Reshaping a nanobody against arsenate reductase

The starting design is a nanobody with no settled way of sitting on its target, arsenate reductase. All structures and binding outcomes here come from computation, not measurement.

The target sequence is: MDDAEAWVPDACTLPTADRPFRVAEFDDLLAGAVRHRPEHTRLVLELEPRPEVAARAADLAVRETGCCSFFTFELTATGGALSLAISVPRSRAEVLDALATR

The starting nanobody is: QVQLVESGGGLVQPGGSLRLSCAASGSDFSRYIHGWYRQAPGKQRELVAHIYPSGRIDYADSVKGRFTISRDNAKNTVYLQMNSLKPEDTAVYYCNEEDDLSPLLYLAFPDAKNSWGQGTQVTVSS

Predicted structure:
């Protein structure tokens, strides 16, 4: 995974004007979550297990992968718990460092 | 420190043409989004065109078919060819260079690069 390859060239095409709105939505999701790092390349957000939270998380994840191709999202609903796992290539682990402490 | 220097503005009659240039100083030119924005007196700055690292291009609806953005990575220069100019195109035109970050990446790195030139005046009038 850590190949020292440069950033994937299919970069985000989100118009600059829309960026603040989507940023605020993701920031709200992060603020409402208990965050932990089971691995260097994986950040898990433990979310409030409500249907509207799951719907928001799924929508944000799909829209984010349409913009940035190196994130992988896994939304898990099991045993009454809800979590969103965010994974990145090893070369991008600093992204998760920053998000974990935001 | 990246500096962006616009040139090529001026006075032109309706229907005329101008070509704006934006010379960027710095490394990694080809990895950034480059754009042209414009601001008419008393109005908010608006997007005219973006060119992305992938080569994708976006235009404002008001300029499609008349304006063409391009860049020369060897010269670290972005261009805006403006044809069929109208009085409503009168504005100060600004060059912009910014990181191509998704919303989640922006949260991780909120100090991402967003650099502006000093602007060049374009006036379209008889």
């Amino acid at each position: 995974m850590d190949d020292a390859e440069a950033w994937v060239p299919d970069a985000c095409t989100l118009p600059t004007a829309d960026r603040p709105f989507r940023v605020a939505e993701f920031d709200d999701l992060l603020a409402g979550a208990v965050r932990h790092r089971p691995e260097h390349t994986r950040l898990v957000l433990e979310l409030e297990p409500r249907p509207e939270v799951a719907a928001r998380a799924a929508d944000l994840a799909v829209r984010e992968t349409g913009c940035c191709s190196f994130f992988t999202f896994e939304l898990t609903a099991t045993g009454g718990a809800l979590s969103l796992a965010i994974s990145v290539p090893r070369s991008r682990a600093e992204v998760l460092d920053a998000l974990a402490t935001r | 420190q990246v500096q962006l220097v616009e040139s090529g503005g001026g006075l032109v009659q309706p229907g005329g043409s101008l070509r704006l240039s934006c010379a960027a100083s710095g490394s990694d030119f080809s990895r950034y989004i480059h754009g042209w924005y414009r601001q008419a007196p008393g109005k908010q700055r608006e997007l005219v065109a973006h060119i992305y690292p992938s080569g994708r291009i976006d235009y404002a609806d008001s300029v499609k078919g008349r304006f063409t953005i391009s860049r020369d990575n060897a010269k670290n220069t972005v261009y805006l060819q403006m044809n069929s100019l109208k009085p409503e195109d009168t504005a100060v035109y600004y060059c912009n260079e910014e990181d191509d970050l998704s919303p989640l990446l922006y949260l991780a790195f909120p100090d991402a690069k967003n650099s502006w030139g000093q602007g060049t005046q374009v006036t379209v009038s008889s």

Numbering runs sequentially along each chain, not by an antibody scheme. Each variant is built on the running best, initially this design, and compared with it.

With Ser54Tyr, Arg56Ser and Asp58His in the binder's CDR2 loop and Leu107Met in CDR3, the predicted complex seems more loosely bound. Neither design docks reliably, so contacts cannot tell us why.

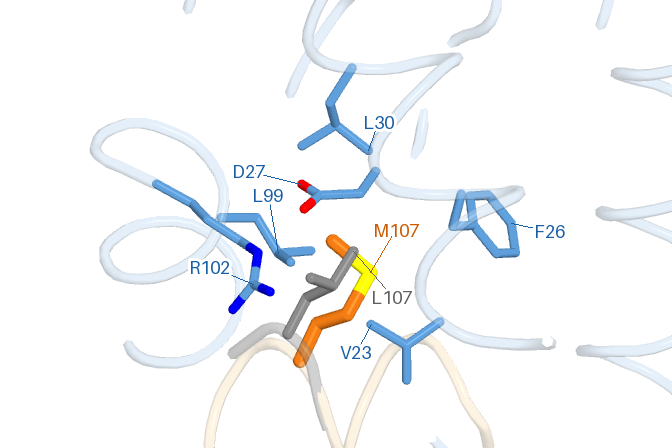
Binder Leu107Met, with the old side chain gray and the new orange, beside target Val23, Phe26, Asp27 and Arg102 in blue. These views use one predicted model apiece and draw its polar contacts as dashes; the text counts only contacts that most of the models share.

Swap in Arg31Asn in CDR1 and Asp99Thr, Leu101Ile and Leu104Gly in CDR3, and the nanobody ends up a weaker predicted binder. Two charges and a hydrophobic side chain go, but without a clear pose none can be blamed.

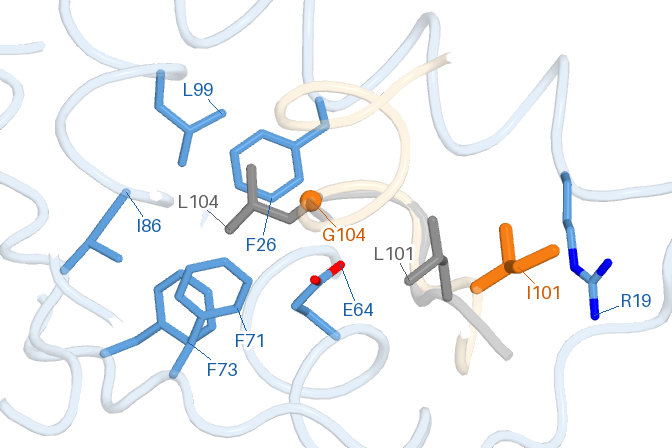
Leu104Gly and Leu101Ile, with target Arg19, Phe26, Glu64 and Phe71.

Arg31Lys with Tyr106Arg likely leaves modelled complex formation about unaffected. One keeps a positive charge in CDR1 and the other adds one to CDR3. Placement remains uncertain, and the start stays the running best.

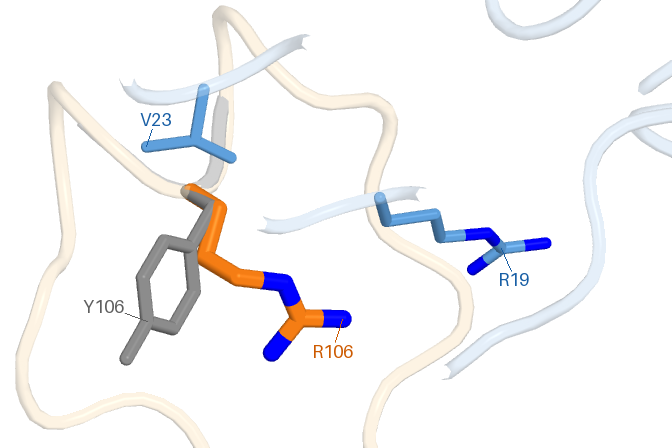
Tyr106Arg beside target Arg19 and Val23.

With Tyr106Gln alone, the computed complex seems about as tightly bound. The glutamine rests against target Val23, but that contact brings no clear gain and the swap is not kept.

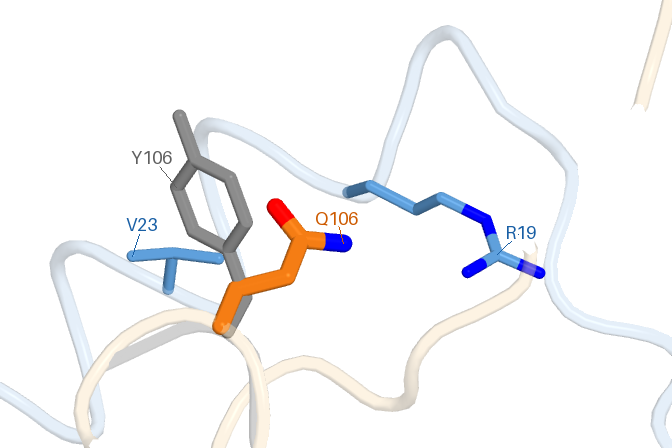
Tyr106Gln beside target Arg19 and Val23.

Swap in Tyr52Asn and Ser54Asn in CDR2 and Leu105Ala and Asn114Val in CDR3, and predicted binding is stronger. A defined pose now appears along a target loop. Binder Asn52 and Asn54 hydrogen-bond to the backbone of target Ser69 and Phe70 respectively, with Asn54 also touching target Pro89. Binder Ala105 sits against target Phe71, while Val114 has no consistent partner. Small amides suit exposed backbone, and alanine may let CDR3 settle closer, though the credit cannot be divided. All four enter the running best.

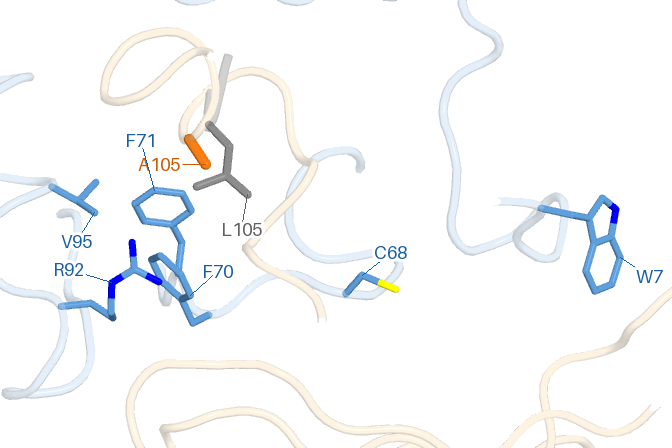
Leu105Ala, with target Cys68, Phe70, Phe71 and Val95.

Arg31Trp is predicted to disfavor complex formation. Binder Arg31 forms a salt bridge with target Glu94 and hydrogen-bonds to the backbone of target Ser91, while its own backbone bonds to target Arg92 despite their like charges. Tryptophan cannot supply the salt bridge, which may be why the pose becomes uncertain.

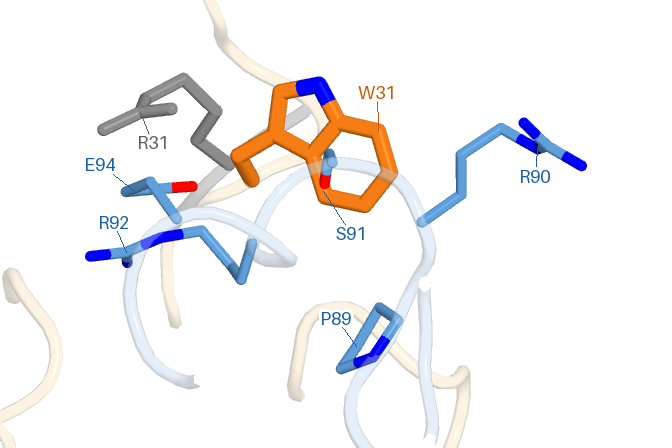
Arg31Trp laid onto the earlier design's pose, with target Ser91, Arg92 and Glu94.

With Asn54Tyr and Leu107Ser, the modelled complex seems far more loosely bound. Binder Leu107 lies against Val23, Phe26 and Asp27 of a target helix, and against target Arg102. Serine would cover little of that surface, and tyrosine at 54 may crowd the target's Phe70 and Pro89. Either could explain why the docking is no longer clear.

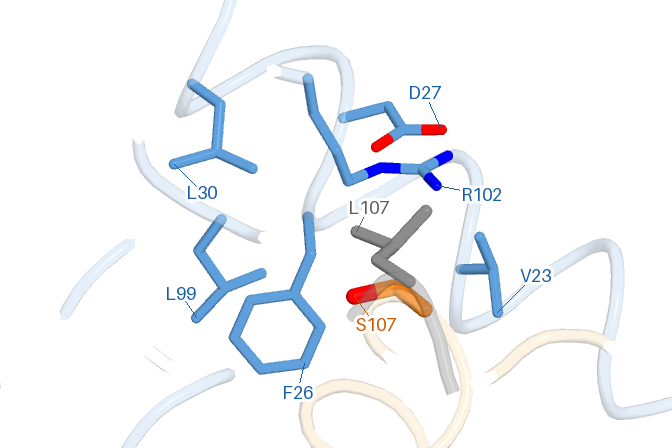
Leu107Ser, with target Val23, Phe26, Asp27 and Arg102.

Swap in Arg31Tyr and the nanobody ends up a weaker predicted binder, again without a dependable pose. A second neutral aromatic thus fails to replace arginine, suggesting that charge and reach toward target Glu94 matter more than bulk.

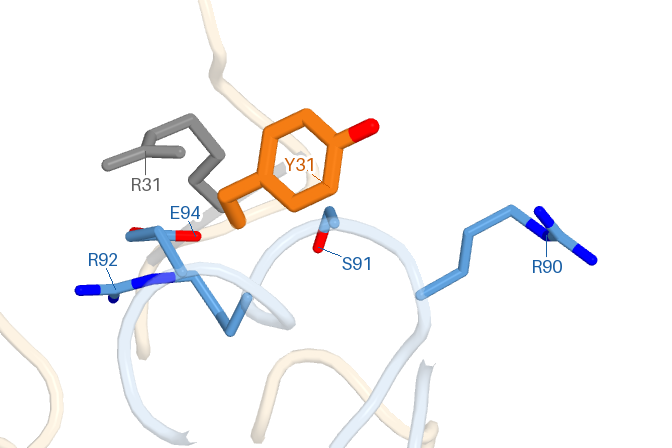
Arg31Tyr laid onto the earlier design's pose, with target Ser91, Arg92 and Glu94.

Asp58Met in CDR2 likely favors complex formation in the model. The aspartate has no stable contact and the methionine only grazes target Gly66, but nearby binder Arg56 gains a hydrogen bond to the backbone of target Ser69. The benefit may be indirect, perhaps from removing a charge at the interface rim. Met58 is carried forward.

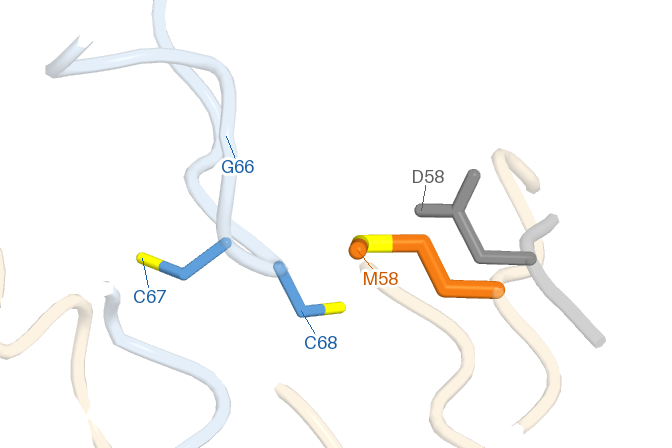
Asp58Met beside target Gly66, Cys67 and Cys68.

With Arg31Glu, Asn54Val, Arg56Lys and Asp100Met, the predicted complex seems far looser, and its pose is unresolved. Glutamate at 31 would face target Glu94 with a like charge. In CDR3, Asp100 hydrogen-bonds to target Ser69 and the backbone of target Phe70, a job methionine's side chain cannot do. Both are plausible costs, though neither is isolated.

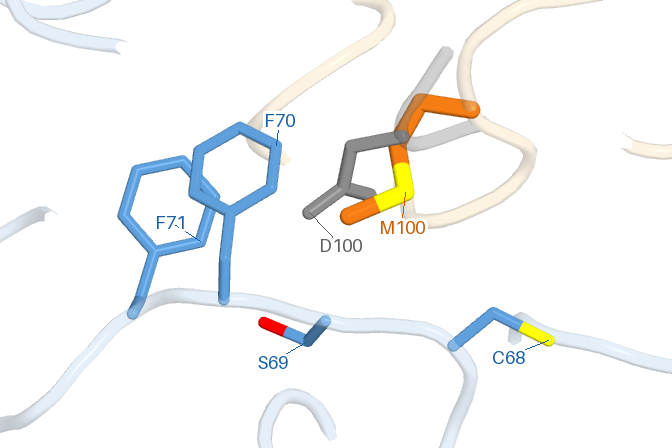
Asp100Met, with target Cys68, Ser69, Phe70 and Phe71.

Swap in Arg31Thr, Asn54Gly, Leu101Phe and Leu107Ile, and expected binding is far weaker, with no reliable docking. Threonine gives up the salt bridge, and glycine removes the side chain next to target Pro89. The others reshape CDR3 where its backbone bonds to target Arg19 and Arg102, so the damage could have several sources.

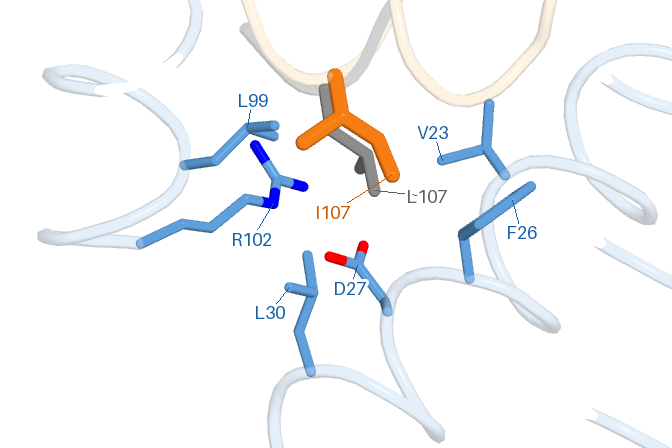
Leu107Ile, with target Val23, Phe26, Asp27 and Arg102.

Asn96Asp with Phe109Leu, both in CDR3, is predicted to favor complex formation. Position 96 loses a glancing contact with target Pro9. Leucine at 109 keeps the phenylalanine's contact with target Val95 but not with Phe70, and binder Arg56 loses its bond to the target's Ser69 backbone. These losses do not explain the gain. Both swaps join the running best.

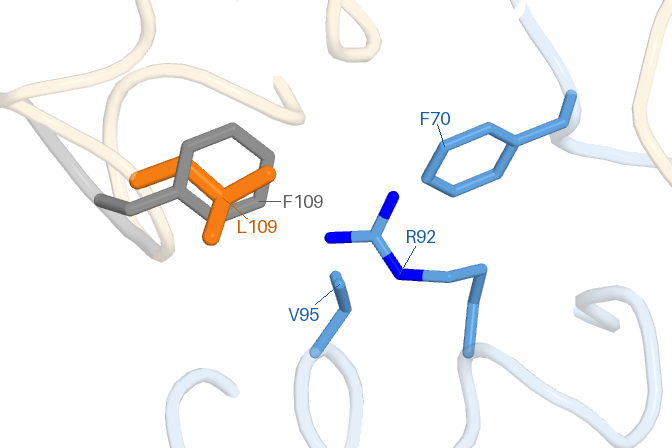
Phe109Leu beside target Phe70, Arg92 and Val95.

With Arg56Lys, Ile57Thr, Tyr106Gln and Lys113Tyr, the computed complex seems more tightly bound. Binder Gln106 keeps the tyrosine's contact with target Val23 and adds a hydrogen bond to target Arg19, a natural partner for an amide. Framework Trp116 also comes against target Trp7. Position 56 gives up a hydrogen bond to target Thr72, and 57 and 113 have no lasting contacts before or after. Gln106 is a tempting explanation, but alone it was neutral in the starting design, so the gain belongs to the set. All four are kept.

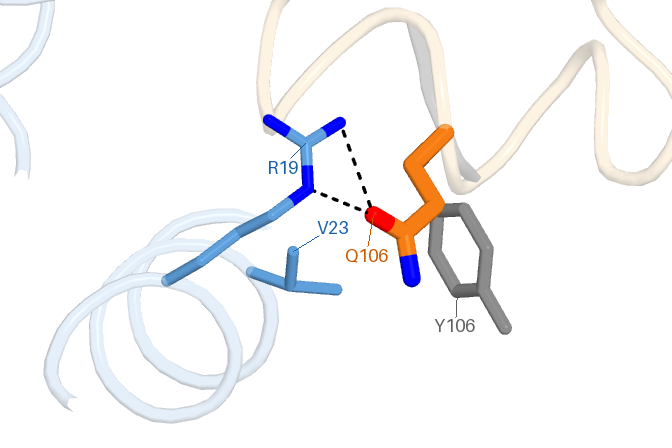
Tyr106Gln, with target Arg19 and Val23.

Swap in Pro53Val, Asn54Tyr, Leu101Asn and Val114Met, and the nanobody ends up a far weaker predicted binder with no defined placement. In the running best, Pro53 nestles against target Phe70 and Pro89, while Leu101 and Val114 both touch target Trp7. Losing proline's rigidity could unsettle CDR2, and polar asparagine is probably a poorer neighbor for the tryptophan ring.

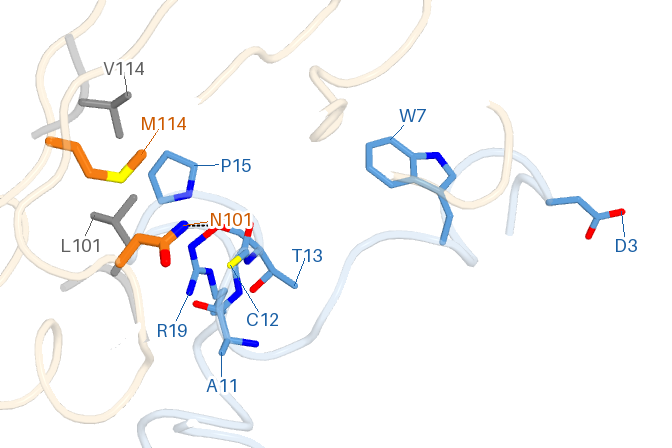
Leu101Asn and Val114Met, with target Trp7, Ala11 and Arg19.

Together, Asp100Met, Leu101Tyr, Leu104Ile and Gln106Phe are predicted to disfavor complex formation strongly. Here the binder shifts. Met100 stays on the target's Ser69 loop without aspartate's hydrogen bonds, Ile104 loses target Ile86 and the backbone bond to target Glu64, and Phe106 touches target Arg19 without bonding to it. Tyr101 finds new contacts around target Leu14 and Thr16, but binder Arg31 loses its bonds to target Ser91 and Arg92. The new packing apparently does not repay the lost polar anchors.

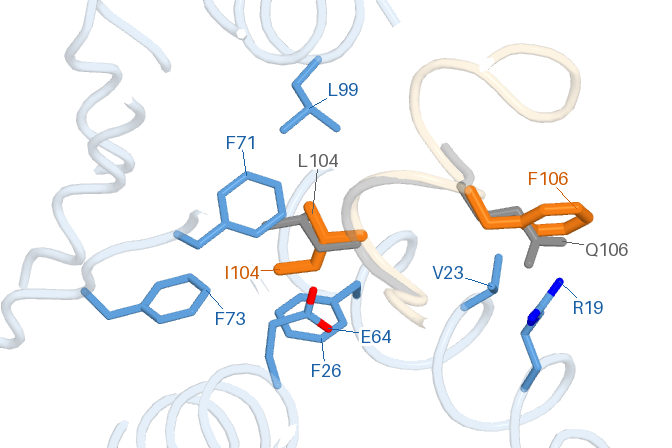
Leu104Ile and Gln106Phe, with target Arg19, Phe26, Glu64 and Phe71.

With Leu107Tyr alone, the modelled complex seems far more loosely bound. Leucine fits between the target's Val23, Phe26, Asp27 and Arg102, whereas tyrosine leaves no trustworthy pose. Its long, rigid ring is probably too much for that space.

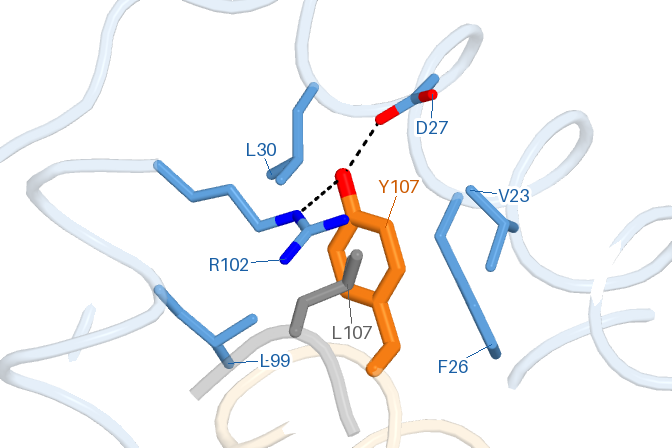
Leu107Tyr, with target Val23, Phe26, Asp27 and Arg102.

Swap in Asn54Ser, Ser102Asp, Leu104Phe and Leu107Ile, and predicted binding is far weaker, with the docking again unclear. Binder Ser102 hydrogen-bonds to target Glu64, which aspartate would tend to repel. Binder Leu104 fills a pocket lined by target Phe26, Phe71, Phe73, Ile86 and Leu99, where phenylalanine may not fit. The four effects cannot be separated.

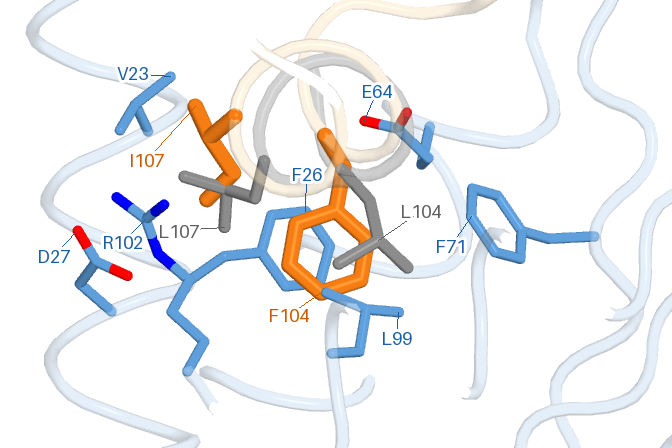
Leu104Phe and Leu107Ile, with target Val23, Phe26, Glu64 and Phe71.

The best design overall carries Tyr52Asn, Ser54Asn, Arg56Lys, Ile57Thr, Asp58Met, Asn96Asp, Leu105Ala, Tyr106Gln, Phe109Leu, Lys113Tyr and Asn114Val. It is predicted to bind far better than the start, with moderate confidence in the modelled interface.

Its sequence is: QVQLVESGGGLVQPGGSLRLSCAASGSDFSRYIHGWYRQAPGKQRELVAHINPNGKTMYADSVKGRFTISRDNAKNTVYLQMNSLKPEDTAVYYCDEEDDLSPLAQLALPDAYVSWGQGTQVTVSS

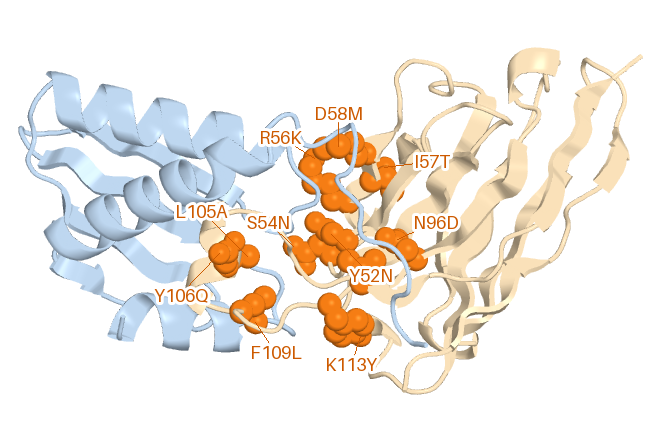
The final complex, with the target pale blue, the binder pale orange and side chains that differ from the start as orange spheres.

Against this target, the predictions favor a CDR3 that puts one leucine, at 104, into the aromatic-lined pocket and another, at 107, against the helix bearing Val23 and Phe26. Around them they favor polar anchors: binder Arg31 toward target Glu94, Asp100 on the target's Ser69 loop, Ser102 beside target Glu64, and possibly Gln106 toward target Arg19. Small side chains at binder positions 52, 54 and 105, hydrophobic ones near target Trp7, and methionine rather than aspartate at 58 complete the picture.

They argue against aromatics at 31 and tyrosine at 107, each tested alone. Less certainly, because the swaps come in groups, they also argue against tyrosine at 54, acids facing the target's glutamates, and any reshaping of Leu104 or loss of Asp100's hydrogen bonds.